Designing a minibinder against a CHRD domain

A tyrosine, with its broad ring and hydroxyl tip, stands out on the first strand of our target, a CHRD domain-containing protein from Bacteroidota. The binder is a 93-residue miniprotein. Nothing here has been made or tested: all structures and outcomes are computed.

Target sequence: MCYVRVTSDKQVYAKLTVSNLETSDALTAAHIHKGAAGVNGGVLLGIYGAGSEFGTTKILSIDDATLTSLTNDAIYVYAHSTAKLGGIVRGQIR

Starting binder: GSNISFDELEKLVESMSEEEKLAIIVKFIKDEFGDEIDIEKMLREQGVKEVSIEAVKDEDGEPFVSMLLRFKNDIFFAKNRAEDFLKVVEELQ

Folding the sequences together gives this model.
């Protein structure tokens, strides 16, 4: 499950949980990326830097360029794990 | 939870009024954020500019809903499993 709130005063509230994770696997990080469906893009904003952070609400200050990209570009959320360092869950937001 | 086909989910979503969609999205925000976000204050002070819910599939074909709630100064994006969406729909009936 994924929630992203973008405010006009340049804050992002984000909360992400991953269900059905294999017992031998562990979450490691999550990011928002720029990219349309099926297109891999670079990191736009980091949400989580450790598996223990998943399920918490992050409040992140962003710059004007990031706000513009979050509001106008196609973006997706990507969760990374020990078994899949390139990511295991991709949620297209827009 | 109920098993729903993508076509059934899509038809359910298409049958909903904007008022029903708003109530569902607000419920999801309240359940997930509790006191961290004062959604009632945002409803009163900013006004709702856009509400949408769409049935979507992930890469494995699993059904999800993609939800958007736009206020004057804030945009919420949410993506939830169809199973969790249906539970909220049932709770609000």
């Amino acid at each position: 499950m994924c929630y992203v709130r973008v405010t006009s005063d340049k804050q992002v509230y984000a909360k992400l949980t991953v269900s059905n994770l294999e017992t031998s696997d562990a979450l490691t990080a999550a990011h928002i990326h720029k990219g349309a469906a099926g297109v891999n893009g670079g990191v736009l904003l980091g949400i989580y830097g450790a598996g223990s952070e998943f399920g918490t609400t992050k409040i992140l200050s962003i710059d004007d360029a990031t706000l513009t990209s979050l509001t106008n570009d196609a973006i997706y959320v990507y969760a990374h794990s020990t078994a899949k360092l390139g990511g295991i869950v991709r949620g297209q937001i827009r | 939870g109920s098993n729903i086909s993508f076509d059934e989910l899509e038809k359910l979503v298409e049958s909903m009024s904007e008022e029903e969609k708003l109530a569902i999205i607000v419920k999801f925000i309240k359940d997930e954020f509790g006191d961290e976000i004062d959604i009632e204050k945002m409803l009163r002070e900013q006004g709702v500019k856009e509400v949408s819910i769409e049935a979507v599939k992930d890469e494995d074909g699993e059904p999800f809903v993609s939800m958007l709630l736009r206020f004057k100064n804030d945009i919420f994006f949410a993506k939830n499993r169809a199973e969790d969406f249906l539970k909220v729909v049932e709770e609000l009936q």

The binder's third strand pairs with the target's backbone at Cys2, Val4 and Val6, while its second helix and the following loop lie against the target's Tyr3, Lys15 and Thr57. Each round makes replacements in the parent, the best binder so far, and compares the variant with it.

1. Does E36T+M42D+A78Y cost us anything in binding? Prediction: yes, binding is lost. In the binder, Asp42 trades methionine's packing on the target's Arg5 for a salt bridge, and Tyr78 reaches the target's Met1 as well as Tyr3. But the shorter Thr36 drops the hydrogen bond to the target's Thr57, and binder Asn73 lets go of the target's Ser8. No single replacement can be blamed.

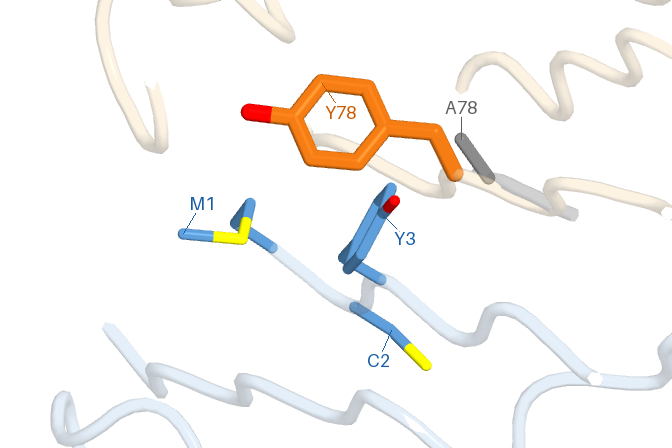
A78Y beside the target's Met1, Cys2 and Tyr3, with the old side chain gray, the new one orange and target residues blue. These views use one predicted model apiece and draw its polar contacts as dashes; the text counts only contacts that most of the models share.

2. Is D84M predicted to give the better binder? Prediction: no, a worse one. Neither aspartate nor methionine at this site in the binder's fourth helix holds a steady target contact. A hydrogen bond from binder Asn73 to the target's Ser8 disappears, but the contacts do not explain why.

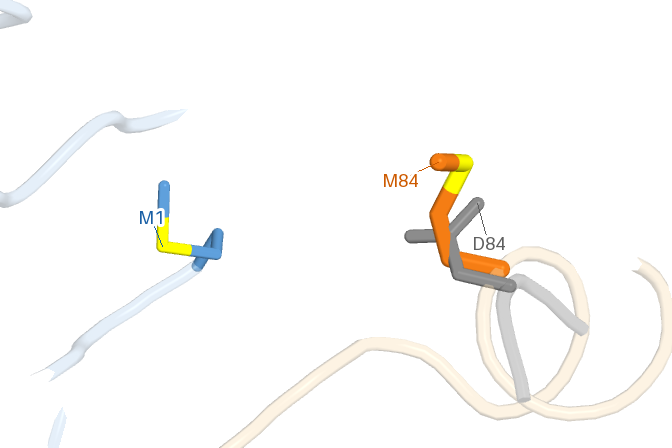
D84M with the target's Met1.

3. Does D74L+F76N+D84E damage the interface? Prediction: yes, binding likely suffers badly. No reliable bound arrangement emerges. In the parent, Asp74 forms a salt bridge with the target's Arg5 and Phe76 lies against that same arginine. Removing both the charge and the ring plausibly leaves it poorly partnered, though the three effects cannot be separated.

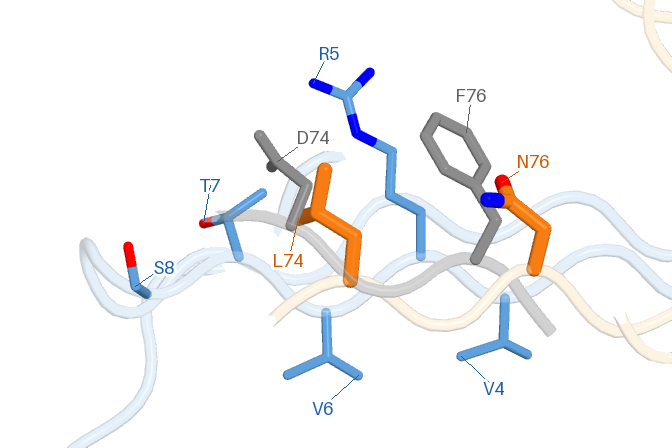
D74L and F76N along the target's Val4 to Ser8.

4. Is the effect of A78W on affinity positive, negative or null? Prediction: negative. Tryptophan on the pairing strand touches the target's Tyr3, as alanine did. Meanwhile, binder Glu32 and Phe33 lose contacts with the target's Lys15, and binder Met42 leaves the target's Arg5. The bulky ring probably pushes neighbouring parts of the binder away.

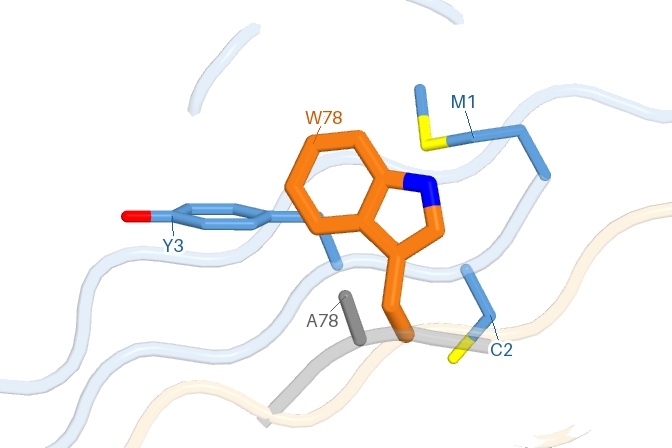
A78W beside the target's Met1, Cys2 and Tyr3.

5. Is F77A tolerated without loss of affinity? Prediction: no, affinity falls. The parent's Phe77 rests on the target's Val4, Ile93 and Arg94 and bonds to Val4 through the backbone. Alanine loses that packing and bonds to the target's Cys2 instead, as the binder docks differently. The side chain here seems to help keep the strands aligned.

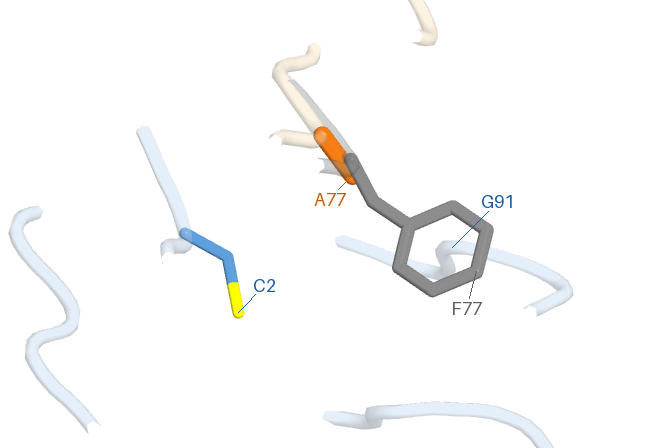
F77A near the target's Cys2 and Gly91, with the old binder laid onto the new pose.

6. Is binding lower or higher after I75L? Prediction: neither; essentially the same. Both residues make a backbone hydrogen bond with the target's Val6, which needs no particular side chain. Binder Lys79 adds a hydrogen bond to the backbone of the target's Arg90, without evident benefit. The starting design remains the parent.

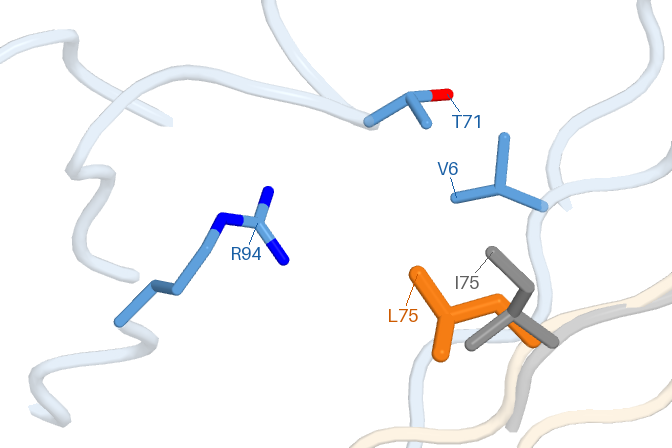
I75L with the target's Val6, Thr71 and Arg94.

7. Does F28M cost us any binding? Prediction: no, it gains binding. Phenylalanine in the binder's second helix packed against the target's Tyr3, whereas methionine only grazes it. Binder Ile29 and Asn80 now reach that tyrosine, and binder Ile37 meets the target's Tyr13. A slimmer, flexible side chain may let its neighbours settle closer. This variant becomes the parent.

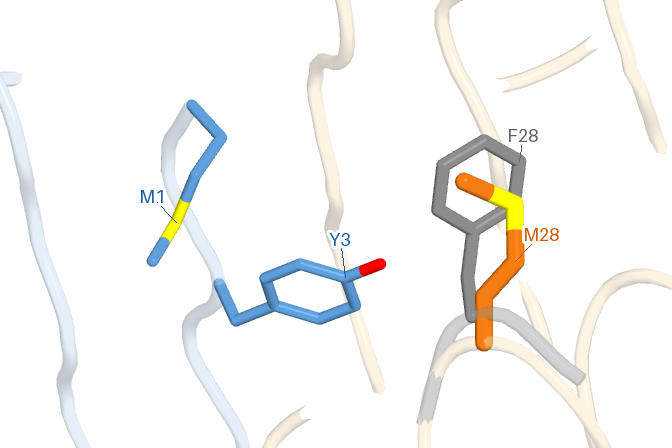
F28M beside the target's Met1 and Tyr3.

8. Is the F76L variant the better binder? Prediction: no, it is worse. Leucine merely brushes the target's Tyr3, Val4 and Arg5, where phenylalanine lay against Arg5. Binder Glu36 and Ile37 lose packing too. An aromatic face suits arginine's flat, charged end, which may be why another hydrophobic residue falls short.

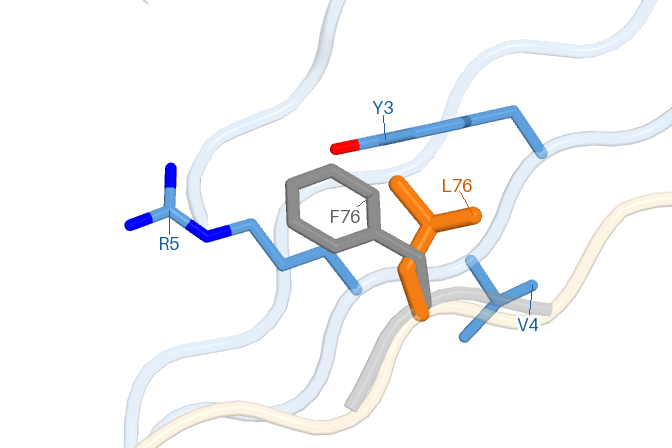
F76L beside the target's Tyr3, Val4 and Arg5.

9. Does R70K harm the interface? Prediction: no, binding likely holds. This position on the binder's second strand has no lasting target contact with either residue, and the positive charge is preserved. With nothing gained, the parent stays.

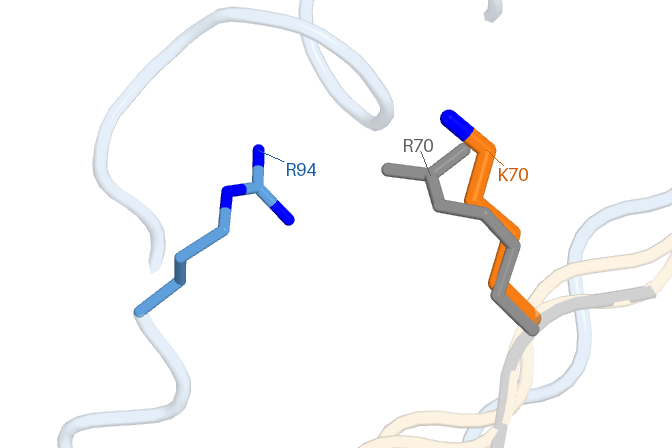
R70K with the target's Arg94.

10. Is the effect of L68V on affinity positive, negative or null? Prediction: null. Also on the second strand, neither leucine nor the smaller valine steadily touches the target, so trimming this side chain appears to matter little. Leu68 is kept.

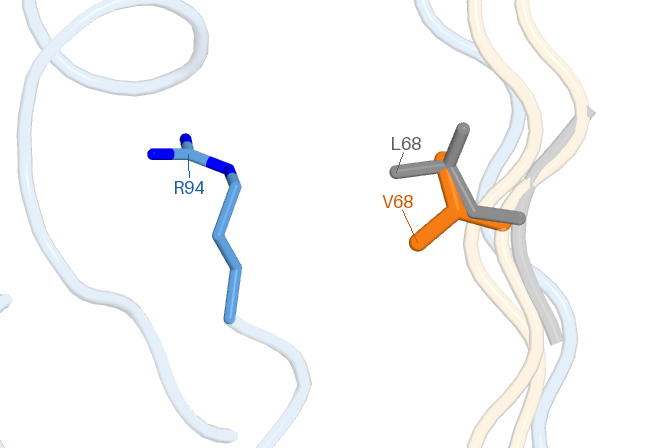
L68V with the target's Arg94.

11. Is D74W tolerated? Prediction: no, affinity drops sharply. The complex no longer has a dependable pose. Aspartate paired with the target's Arg5 and sat against its Thr7; tryptophan is uncharged and much larger. This lone replacement, like the leucine in round 3, suggests that the site calls for a small acidic residue.

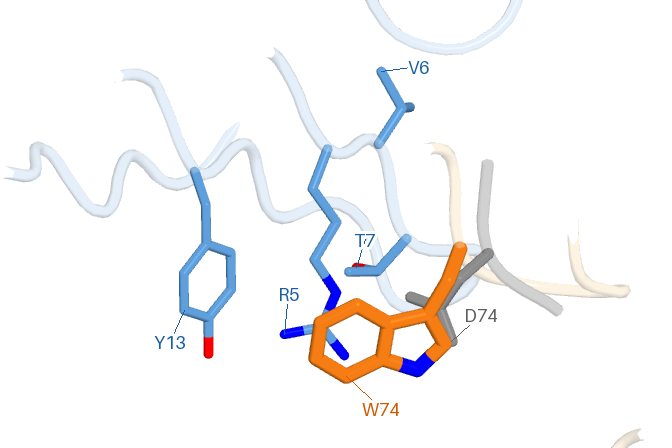
D74W near the target's Arg5, Val6, Thr7 and Tyr13, with the variant laid onto the earlier design's pose.

12. Is binding lower or higher after E59S+F77L+A78L? Prediction: lower. Binder loop position 59 stays clear of the target, Leu77 keeps the contacts with the target's Val4 and Ile93, and Leu78 still touches its Tyr3. Yet binder Ile29, Glu36 and Ile37 lose packing. Crowding at position 78 would echo round 4, although it is not isolated here.

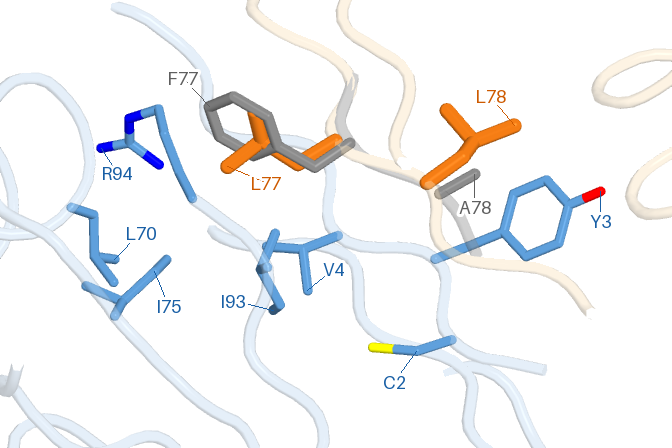
F77L and A78L with target residues including Tyr3, Val4, Ile93 and Arg94.

13. Does E59S+S66R+K79L cost us anything? Prediction: no cost; binding holds. Unlike serine, the long Arg66 reaches from the binder's second strand to the target's Ile93 and the backbone of its Gln92. Binder Leu79 keeps the backbone bond to the target's Cys2 and adds packing on Gly91 and Ile93. Binder Phe77 and Glu36 lose packing, perhaps cancelling these gains. The parent is unchanged.

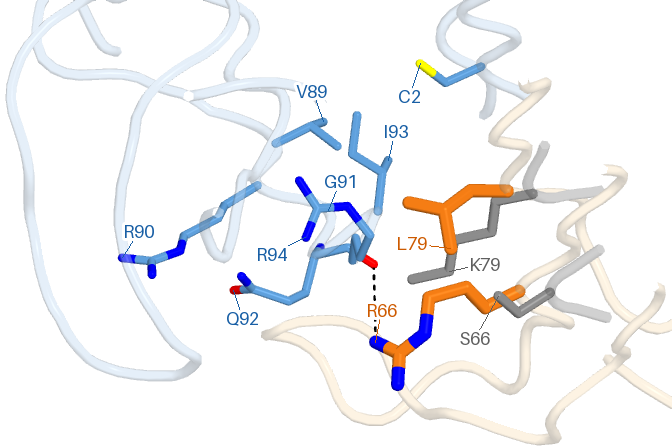
K79L and S66R beside the target's Cys2 and Val89 to Arg94.

14. Does F33K+I37M+A78E make the better binder? Prediction: no, a far worse one. Binder Phe33 spanned the target's Tyr3, Lys15 and Thr57; lysine holds none of them and may be repelled by Lys15. Binder Met37 keeps the target's Arg5 but loses Tyr13, while Glu78 puts a charge against the target's Tyr3. The binder shifts, and any of the three may contribute.

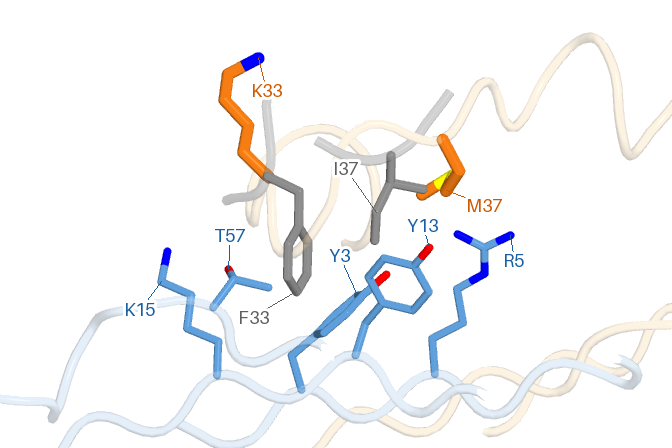
F33K and I37M with the target's Tyr3, Arg5, Tyr13, Lys15 and Thr57.

15. Does E32D+I75V+F77I damage the interface? Prediction: yes, binding likely suffers severely. The shorter binder Asp32 loses glutamate's salt bridge to the target's Lys15, touching only its Met1. The pairing strand slips by two residues: binder Val75 bonds to the target's Val4, and binder Ile77 to its Cys2. This recalls round 5, so isoleucine's shape may fit poorly, but the cause is not isolated.

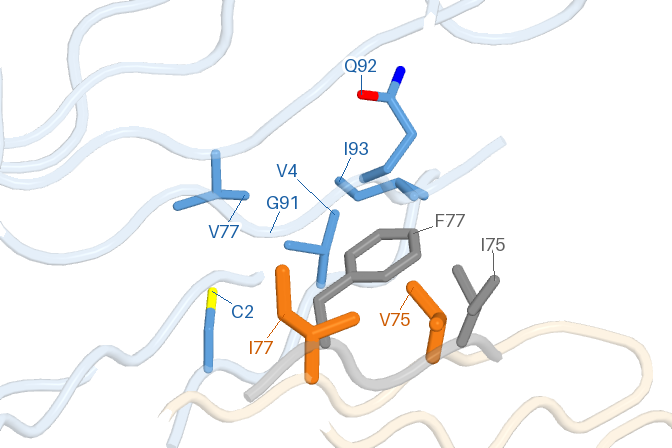
F77I and I75V near the target's Cys2, Val4, Val77 and Gly91, with the old binder laid onto the new pose.

16. Is the effect of I29A on affinity positive, negative or null? Prediction: negative. Alanine on the second helix cannot reach the target's Tyr3 as isoleucine did, and binder Ile37 comes off the target's Arg5. Binder Phe76 gains contact with the tyrosine, apparently too little to compensate.

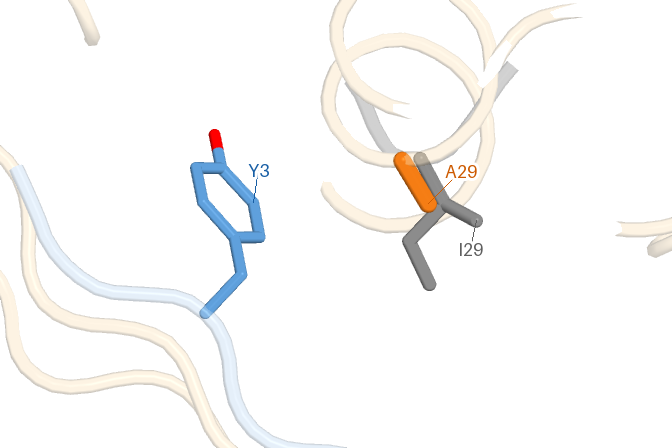
I29A beside the target's Tyr3.

17. Is E59S+S66R+F77L tolerated? Prediction: yes, and affinity even improves. In the binder, Arg66 lies on the target's Ile93, while Leu77 keeps the backbone bond to the target's Val4 and moves its packing from Ile93 to Arg94. Binder Ile75 gains packing on the target's Val6, Asn73 loses one bond to the target's Ser8, and Ser59 stays out of contact. Each replacement appeared in round 12 or 13 without a net gain, so the credit goes to the combination, which is carried forward.

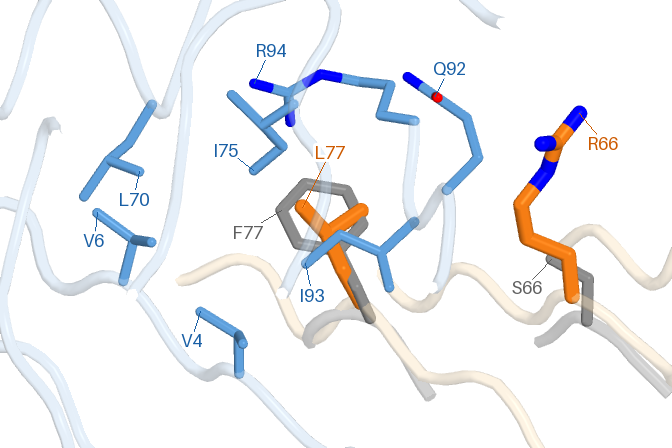
F77L and S66R with target residues including Val4, Val6, Ile93 and Arg94.

The best design carries F28M+E59S+S66R+F77L. It is predicted to bind far better than the start, with a confidently modelled interface.

Final binder: GSNISFDELEKLVESMSEEEKLAIIVKMIKDEFGDEIDIEKMLREQGVKEVSIEAVKDSDGEPFVRMLLRFKNDIFLAKNRAEDFLKVVEELQ

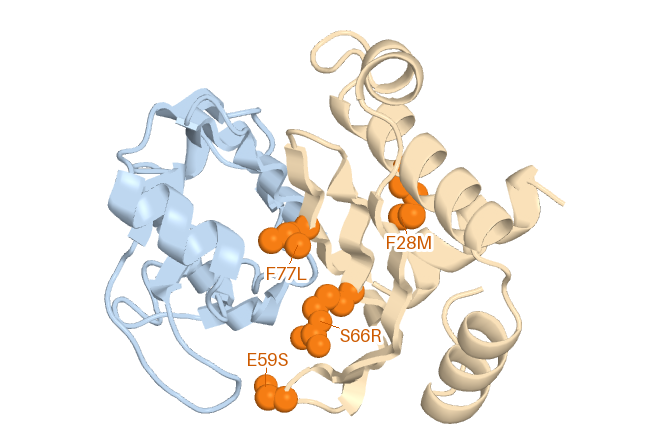
The whole final complex, with the target pale blue, the binder pale orange and side chains that differ from the start as orange spheres.

For this target, the predictions favor a binder strand paired through positions 79, 77 and 75 with the target's Cys2, Val4 and Val6. The target's Arg5 is best met by aspartate at 74 and an aromatic ring at 76. Around its Tyr3, the preference is for close packing without crowding: isoleucine at 29, a small alanine at 78 and methionine over phenylalanine at 28. Binder Glu32, Phe33 and Glu36 cover the target's Lys15 and Thr57 and seem worth keeping, though they were only changed alongside other residues. Toward the target's Ile93 and Arg94, phenylalanine serves at 77, and leucine there with arginine at 66 belongs to the best combination.

The predictions argue against bulk at 78, losing the acid at 74 or the ring at 76, and cutting 29 or 77 down to alanine. Conservative swaps at 68, 70 and 75 are expected to change little.